A binder for ribosome-binding factor A faces a mixed chemical problem. The site offers the edge of a β-strand, whose backbone can take hydrogen-bond partners, flanked by helices and loops where nonpolar patches lie close to charged side chains. Covering such a surface means displacing water without leaving polar groups stranded.

Target sequence: MDRQPRRMRRVNEAVRGVLGSAIGARVKDPRLGFVTITGVEVAADLRHAKVFYSVLGSQKDKAGTLEALRGSQGFLQAEINRELHLKRTPELEFIYDESIDTGMRIHSLIRSEEEALGVDLRAEPDHDSGAEDGPEEQ

Starting minibinder, 74 residues: NSEEPRKLIVQLRATIELPSKEGLETLVVYLFAYVDEDKEEETLEVMKKRARKIARLLGATSLELEKFIYYDDQ

Computed backbone of the complex, before any changes:
């Protein structure tokens, strides 16, 4: 399912590129933890942009990273405007992306695609660890 | 110089290729850490491990990593 037109995909990628450079070069805040920018979704009217991020670490690291990103929001928005010259400068919203932390959502998506295709990925030759009755826990 | 260790940002740019109905799709993911200079090497190894995990969970057909270092005092 494609929820965005191809034009918006190009805008999303352009904004993500500017954020990657601007954060690396200029967001020097001791509260910034191990952060991953996983995606950007810019609204079609260009008024808002969702910036998805993940943090490796404790709840304190997650809170500090959000404060660092919010403290730099004006600067990051100015960099987007300067580099891309969009008709509007989108207001950034930082949204935590839990999919990397939990892994379970990604596993569920992969399993669902396998079931839809009707393909047994365990059909390869295998010793005595054939098909499992249930999923591996944890 | 100063009494405190110099800090830097380690940035890892991960270029991930995924299967799509049009062939391959490219996704770029950025990882950052703001750390003391003497922690650069161990930080990079943690970030590489995280990038490889992300690529594996996404079902990537290819992963390319590029490192950038930004020093705090210049």
């Amino acid at each position: 399912m494609d929820r965005q037109p191809r034009r918006m995909r190009r805008v999303n990628e352009a904004v993500r590129g500017v954020l990657g450079s601007a954060i690396g070069a200029r967001v020097k805040d001791p509260r910034l933890g191990f952060v991953t920018i996983t995606g950007v979704e810019v609204a079609a009217d260009l008024r808002h942009a969702k910036v998805f991020y993940s943090v490796l670490g404790s709840q304190k690291d997650k809170a500090g990273t959000l404060e660092a990103l919010r403290g730099s929001q004006g600067f990051l928005q100015a960099e987007i405007n300067r580099e891309l010259h969009l008709k509007r400068t989108p207001e950034l919203e930082f949204i935590y992306d839990e999919s990397i932390d939990t892994g379970m959502r990604i596993h569920s998506l992969i399993r669902s695609e396998e079931e839809a295709l009707g393909v047994d990925l365990r059909a390869e030759p295998d010793h005595d660890s054939g098909a499992e009755d249930g999923p591996e826990e944890q | 110089n100063s009494e405190e260790p110099r800090k830097l940002i380690v940035q890892l740019r991960a270029t991930i290729e995924l299967p799509s109905k049009e062939g391959l799709e490219t996704l770029v993911v950025y990882l950052f850490a703001y750390v003391d200079e003497d922690k650069e090497e161990e930080t990079l190894e943690v970030m590489k491990k995280r990038a490889r995990k992300i690529a594996r969970l996404l079902g990537a057909t290819s992963l390319e990593l590029e490192k950038f270092i930004y020093y705090d005092d210049q």

Every structure and outcome here reflects a computed view of the interface, not a laboratory measurement. Each candidate is made from, and compared with, the best design so far, called the reference.

## Candidate 1: position 34

Q: Is predicted binding gained or reduced with Y to I at position 34?

A: Reduced, and greatly. In the reference, binder Y34 on strand 2 rests against the target's K28, D29 and P30. With isoleucine, the binder cannot be placed reliably. A branched side chain may be a poor substitute for a flat ring against this loop. Tyrosine stays.

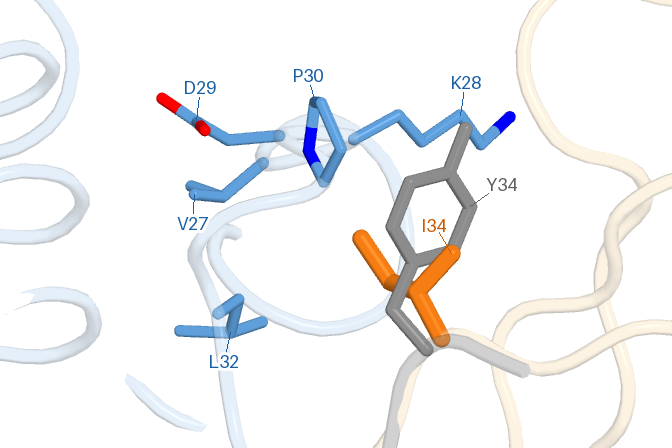
Y to I at position 34, overlaid on the reference pose near target K28, D29 and P30, with the old side chain gray, the new one orange and target residues blue. The close-ups each come from a single predicted structure, whose polar contacts are dashed; the discussion ignores those that don't recur across predictions.

## Candidate 2: position 31

Q: So if I introduce L to F at position 31, does predicted binding go down?

A: No, it holds steady. This strand 2 residue keeps its contact with target T36 and adds target F34. The binder shifts, however, and its V28 loses a backbone hydrogen bond to target R16. Gains and losses may cancel, and leucine stays.

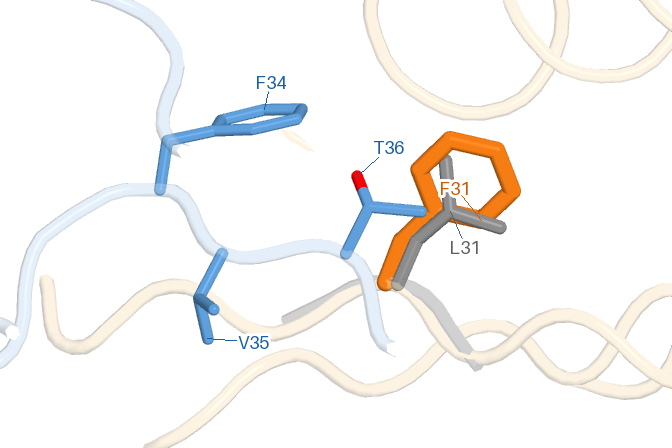
L to F at position 31 near target F34 and T36, with the old binder overlaid on the new pose.

## Candidate 3: position 32

Q: Is it true, as my colleague thinks, that F to W at position 32 weakens predicted binding?

A: Yes, severely. Binder F32, on strand 2, lies against target G20, I23, G24 and V35 and pairs its backbone with that valine. Tryptophan leaves the binding arrangement uncertain. The glycines probably form a shallow hollow that fits one ring better than two. The mutation is dropped.

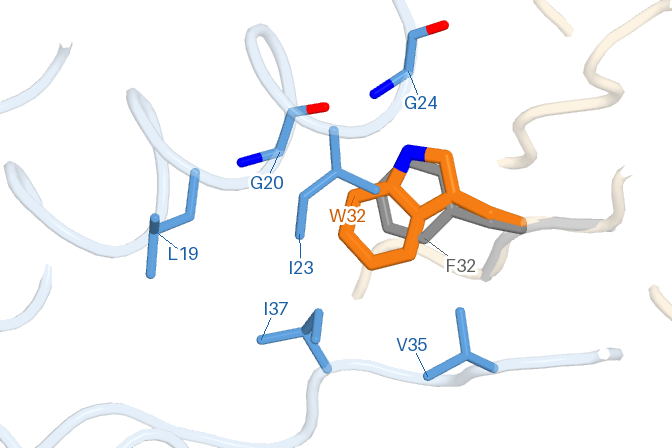
F to W at position 32, overlaid on the reference pose near target G20, I23, G24 and V35.

## Candidate 4: position 71

Q: What is Y to Q at position 71 likely to do to binding?

A: Likely nothing, by the prediction. Both residues make a backbone hydrogen bond from strand 3 to target K28, which suggests that the side chain matters little. The reference stands.

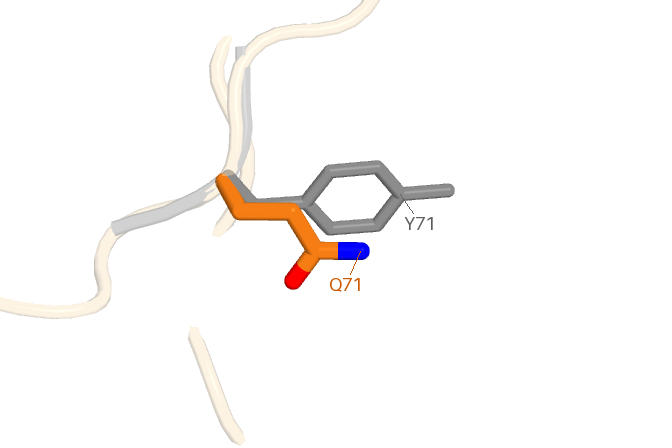
Y to Q at position 71, with the old binder overlaid on the new pose and no target residue near enough to draw.

## Candidate 5: positions 22 and 34

Q: Is modelled binding gained or reduced with E to D at position 22 plus Y to L at position 34?

A: Reduced. Binder E22 sits in a loop without a lasting target contact, while binder Y34 covers target K28, D29 and P30. No dependable complex emerges. Losing the ring is a plausible cause, but this pair alone cannot separate the two mutations. Neither is kept.

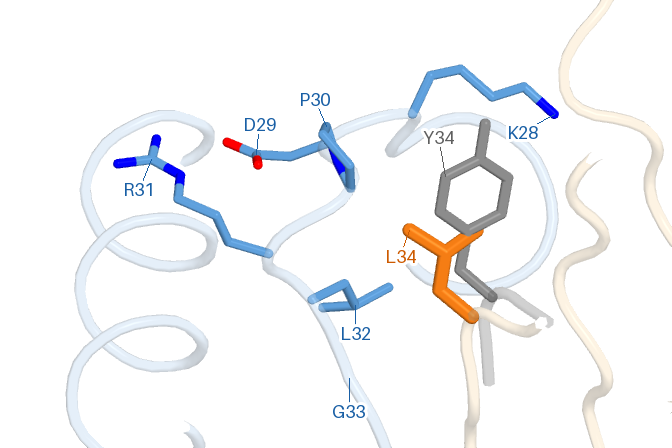
Y to L at position 34 beside the target loop from K28 to G33.

## Candidate 6: position 27

Q: If I introduce L to Y at position 27, does computed binding go down?

A: Yes, it drops steeply. Binder L27, on strand 2, only grazes target R16 and T38, yet tyrosine leaves the binder without a trustworthy placement. Such light contacts do not explain the loss, though a rigid ring may be hard to accommodate. Leucine stays.

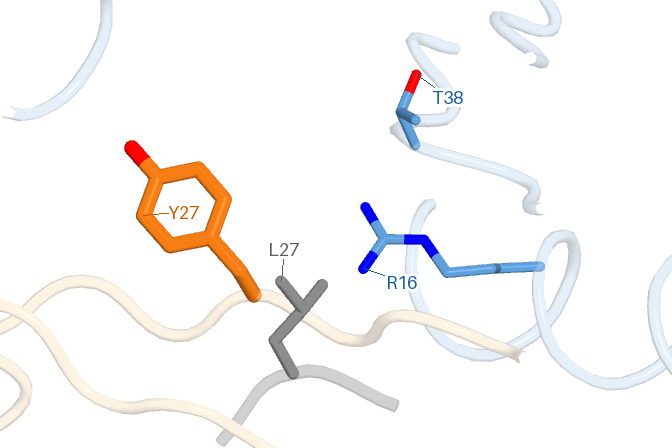
L to Y at position 27 near target R16 and T38.

## Candidate 7: position 34

Q: My colleague expects Y to L at position 34, on its own, to bind more poorly than the reference. Does the prediction agree?

A: Yes, by a wide margin. The ring that lay on target K28, D29 and P30 is gone, and the complex becomes uncertain. As with isoleucine, hydrophobicity alone seems insufficient. The contacts do not explain the milder loss when aspartate occupies binder position 22. Tyrosine stays.

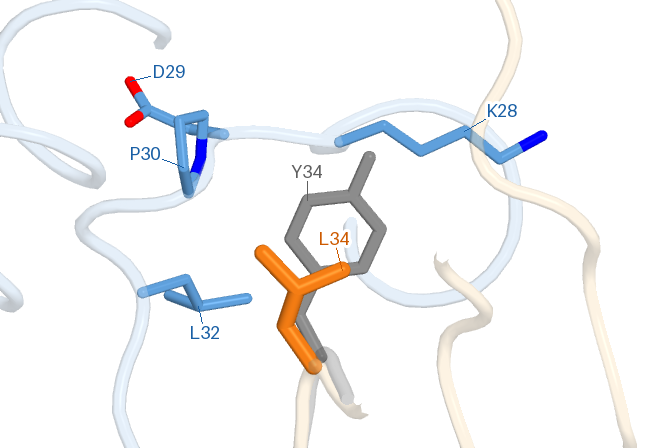
Y to L at position 34, overlaid on the reference pose near target K28, D29, P30 and L32.

## Candidate 8: position 30

Q: What is Y to E at position 30 likely to do to binding?

A: Likely enhance it, with a large predicted gain. On strand 2, tyrosine leans on target R16, G17 and G20. Glutamate forms a salt bridge with R16 while keeping the G20 contact and the backbone pairing with target I37. The binder shifts and its V28 loses a backbone hydrogen bond to target R16, but the charge pairing appears to outweigh this. This candidate becomes the reference.

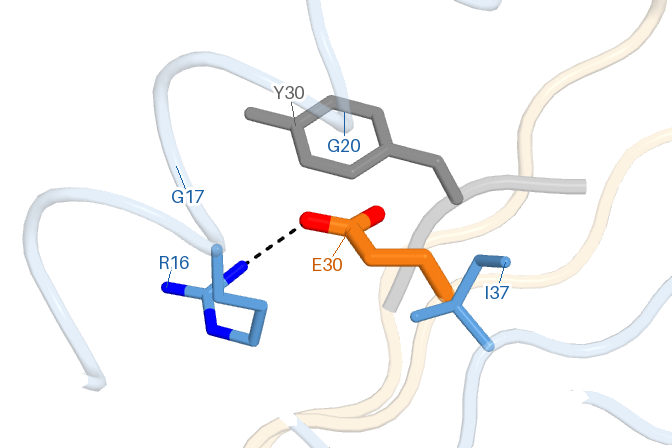
Y to E at position 30 near target R16, G17, G20 and I37.

## Candidate 9: position 32

Q: Is predicted binding gained or reduced with F to I at position 32?

A: Sharply reduced. Isoleucine retains contact with target G20, I23 and V35, along with the backbone pairing, but misses target G24 and I37. Although binder V28 regains its hydrogen bond in the shifted pose, the smaller side chain probably underfills the hollow. Phenylalanine stays.

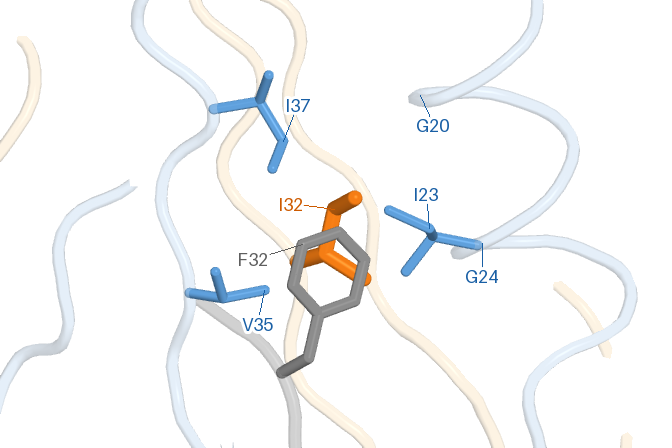
F to I at position 32 among target G20, I23, G24, V35 and I37.

## Candidate 10: position 32

Q: So if I introduce F to E at position 32, does modelled binding go down?

A: Yes, it falls a long way, and no reliable pose remains. Phenylalanine covers a nonpolar patch that includes target I23, V35 and I37. A carboxylate there would presumably shed water with no positive partner to compensate. The mutation is discarded.

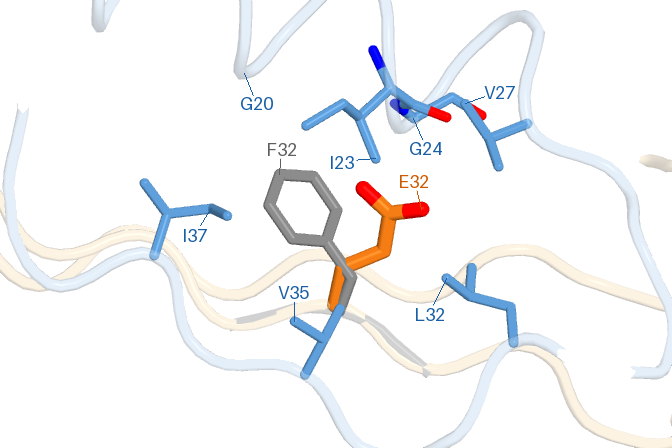
F to E at position 32, overlaid on the reference pose near target G20, I23, G24, V35 and I37.

## Candidate 11: position 30

Q: Is my colleague right that E to L at position 30 lowers predicted binding?

A: Yes, it does. Leucine still touches target R16 and pairs its backbone with target I37, but loses the salt bridge and the contact with target G20. The binder shifts, bringing its L57 against target I100. Since leucine and tyrosine both trail glutamate, negative charge seems to be the advantage. Glutamate stays.

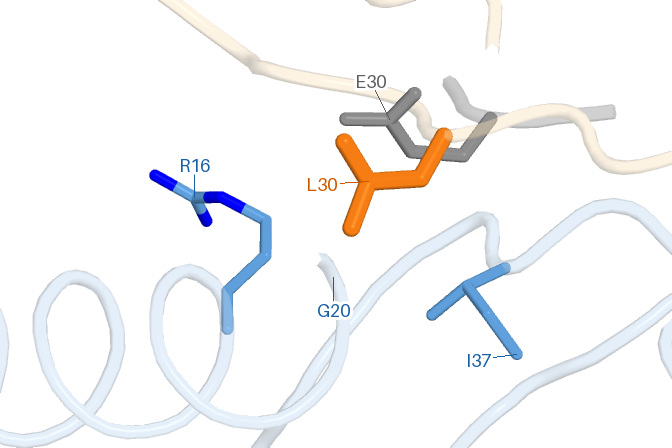
E to L at position 30 near target R16, G20 and I37.

## Candidate 12: position 57

Q: What is L to I at position 57 likely to do to binding?

A: Little change is predicted. In the reference, this leucine on helix 1 has no consistent target partner. Isoleucine meets target G103 as the pose shifts, but that contact apparently adds little. The mutation is not carried forward.

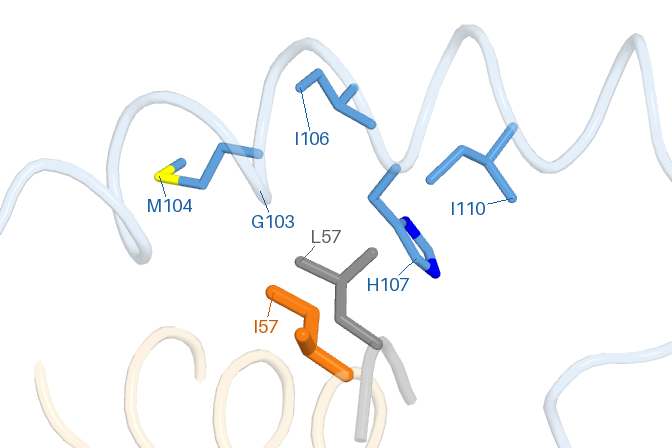
L to I at position 57 near target G103, M104 and I106.

## Candidate 13: position 34

Q: Is computed binding gained or reduced with Y to H at position 34?

A: Reduced. Histidine keeps target K28 and picks up target L32, but gives up D29 and P30 in the same loop. The shifted binder also brings its R50 against target F34. A smaller, more polar ring may replace only part of tyrosine's broad face. Tyrosine stays.

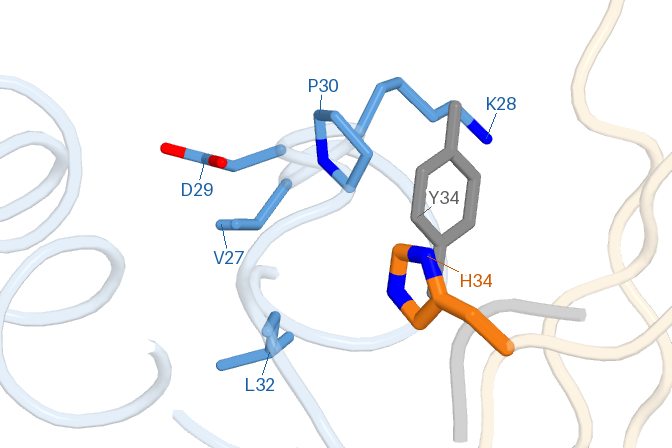
Y to H at position 34 beside target K28, D29, P30 and L32.

## Candidate 14: positions 21 and 47

Q: If I introduce K to E at position 21 and M to H at position 47, does predicted binding go down?

A: No, it goes up. On helix 1, histidine settles against target F34, whereas the reference's methionine has no persistent contact. Binder position 21, in a loop, has no regular partner before or after. Ring packing may help, as may the charge reversal, but the pose also shifts and neither mutation is tested alone. Both enter the reference.

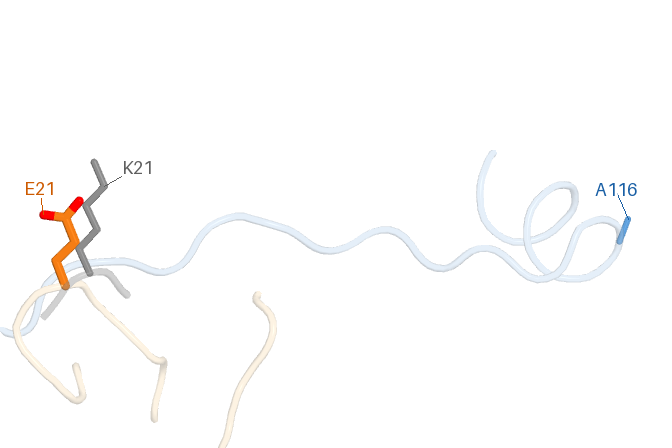
K to E at position 21 with target A116.

## Candidate 15: position 24

Q: My colleague thinks L to H at position 24 weakens binding. Is that so?

A: No, predicted binding is comparable. The pose moves, but neither side chain at this strand 2 position engages the target consistently, so there is probably little to gain or lose. Leucine stays.

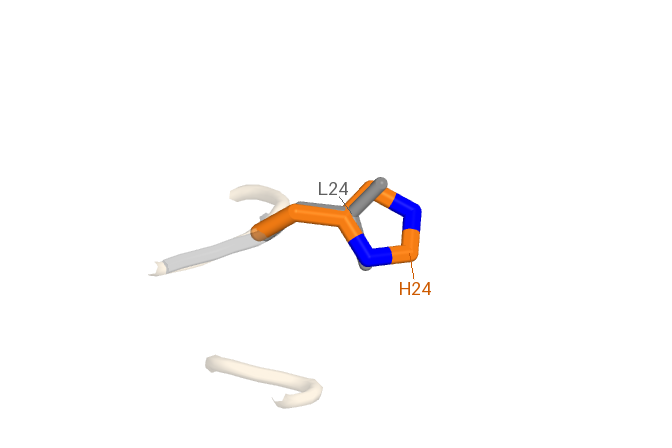
L to H at position 24, with the old binder overlaid on the new pose and no target residue near enough to draw.

## Candidate 16: position 50

Q: What is R to P at position 50 likely to do to binding?

A: Likely diminish it, and the predicted loss is large. Binder R50, on helix 1, hydrogen-bonds to target T36 and S54 and rests on target L56. With proline, no convincing complex forms. Proline lacks a backbone NH and may distort the helix, besides removing those contacts. Arginine stays.

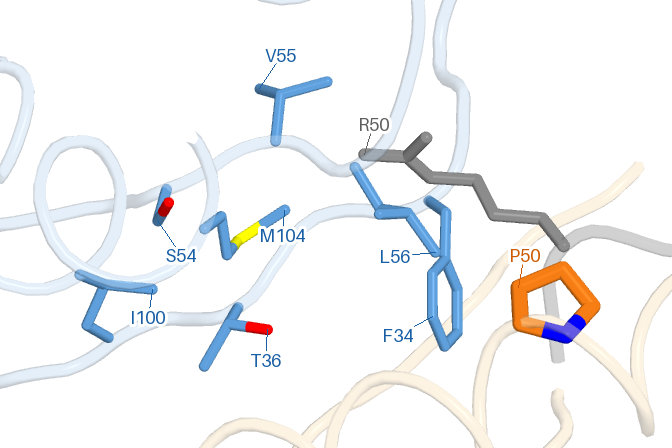
R to P at position 50 near target F34, T36, S54 and L56.

## Candidate 17: position 25

Q: Is modelled binding gained or reduced with E to S at position 25?

A: Neither; it is about the same, though the pose shifts. This strand 2 glutamate forms a salt bridge with target R9 in the starting design, but has no stable partner in the current reference. Serine finds none either, and is not kept.

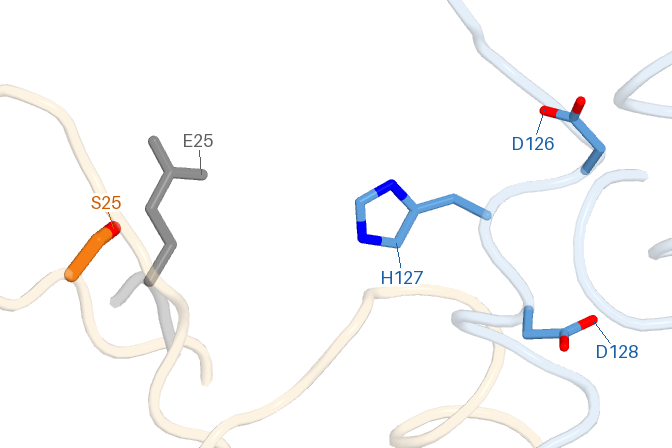
E to S at position 25 with target D126, H127 and D128.

## Candidate 18: position 50

Q: So if I introduce R to L at position 50, does predicted binding go down?

A: No, it holds steady. Leucine trades arginine's contacts with target T36, S54 and L56 for packing against target M104 in a shifted pose. The hydrogen bonds thus look replaceable, suggesting that proline's penalty comes from disturbing the helix. The reference keeps arginine.

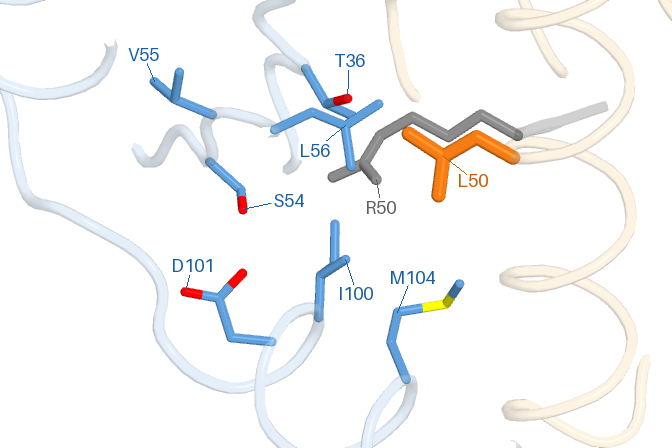
R to L at position 50 near target T36, S54, L56 and M104.

## Candidate 19: position 27

Q: Is it true, as my colleague thinks, that L to R at position 27 gives poorer binding than the reference?

A: No, it is predicted to bind more strongly. Leucine merely brushes target T38, while arginine hydrogen-bonds to that residue's backbone as the pose adjusts. A flexible side chain with a hydrogen-bond donor at its tip may reach where tyrosine's rigid ring cannot. The mutation is kept.

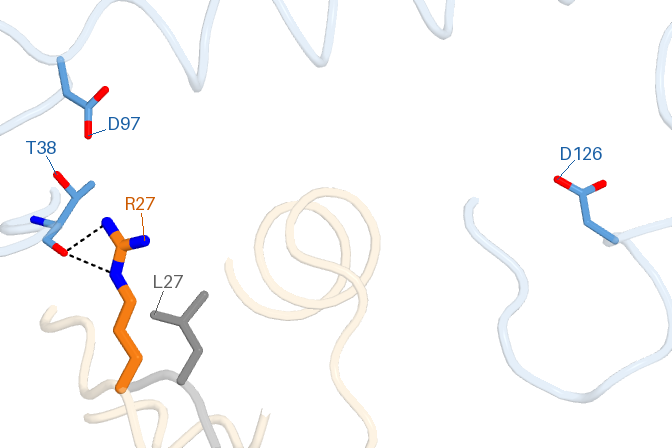
L to R at position 27 near target T38, D97 and D126.

## What the target wants

The best design overall is candidate 19: NSEEPRKLIVQLRATIELPSEEGLETRVVELFAYVDEDKEEETLEVHKKRARKIARLLGATSLELEKFIYYDDQ

It carries K to E at position 21, L to R at position 27, Y to E at position 30 and M to H at position 47. Its interface is modelled with confidence, and its predicted binding is far better than that of the starting design.

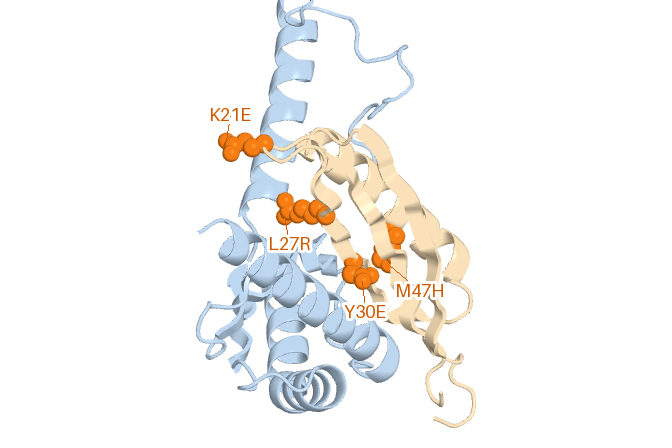
The whole final complex, with the target pale blue, the binder pale orange and side chains that differ from the start as orange spheres.

The predictions favor a binder whose strand 2 pairs its backbone with target V35 and I37 and presents closely matched side chains. Binder position 32 prefers phenylalanine against the target helix at G20, I23 and G24, and binder position 34 prefers tyrosine against the target loop from K28 to P30. Earlier in the strand, the preferences turn polar: glutamate at position 30 to meet target R16, and arginine at position 27 to reach the backbone of target T38.

Binder helix 1 supplies a second surface, with T43, V46 and H47 gathered around target F34, although histidine is favored only as tested, together with binder E21. Position 50 accepts arginine or leucine, both comfortable in a helix, and binder positions 24, 25, 31, 57 and 71 tolerate the substitutions tried.

The predictions argue against a larger, smaller or charged replacement at binder position 32, an aliphatic side chain or histidine at 34, loss of the negative charge at 30, tyrosine at 27, and proline at 50.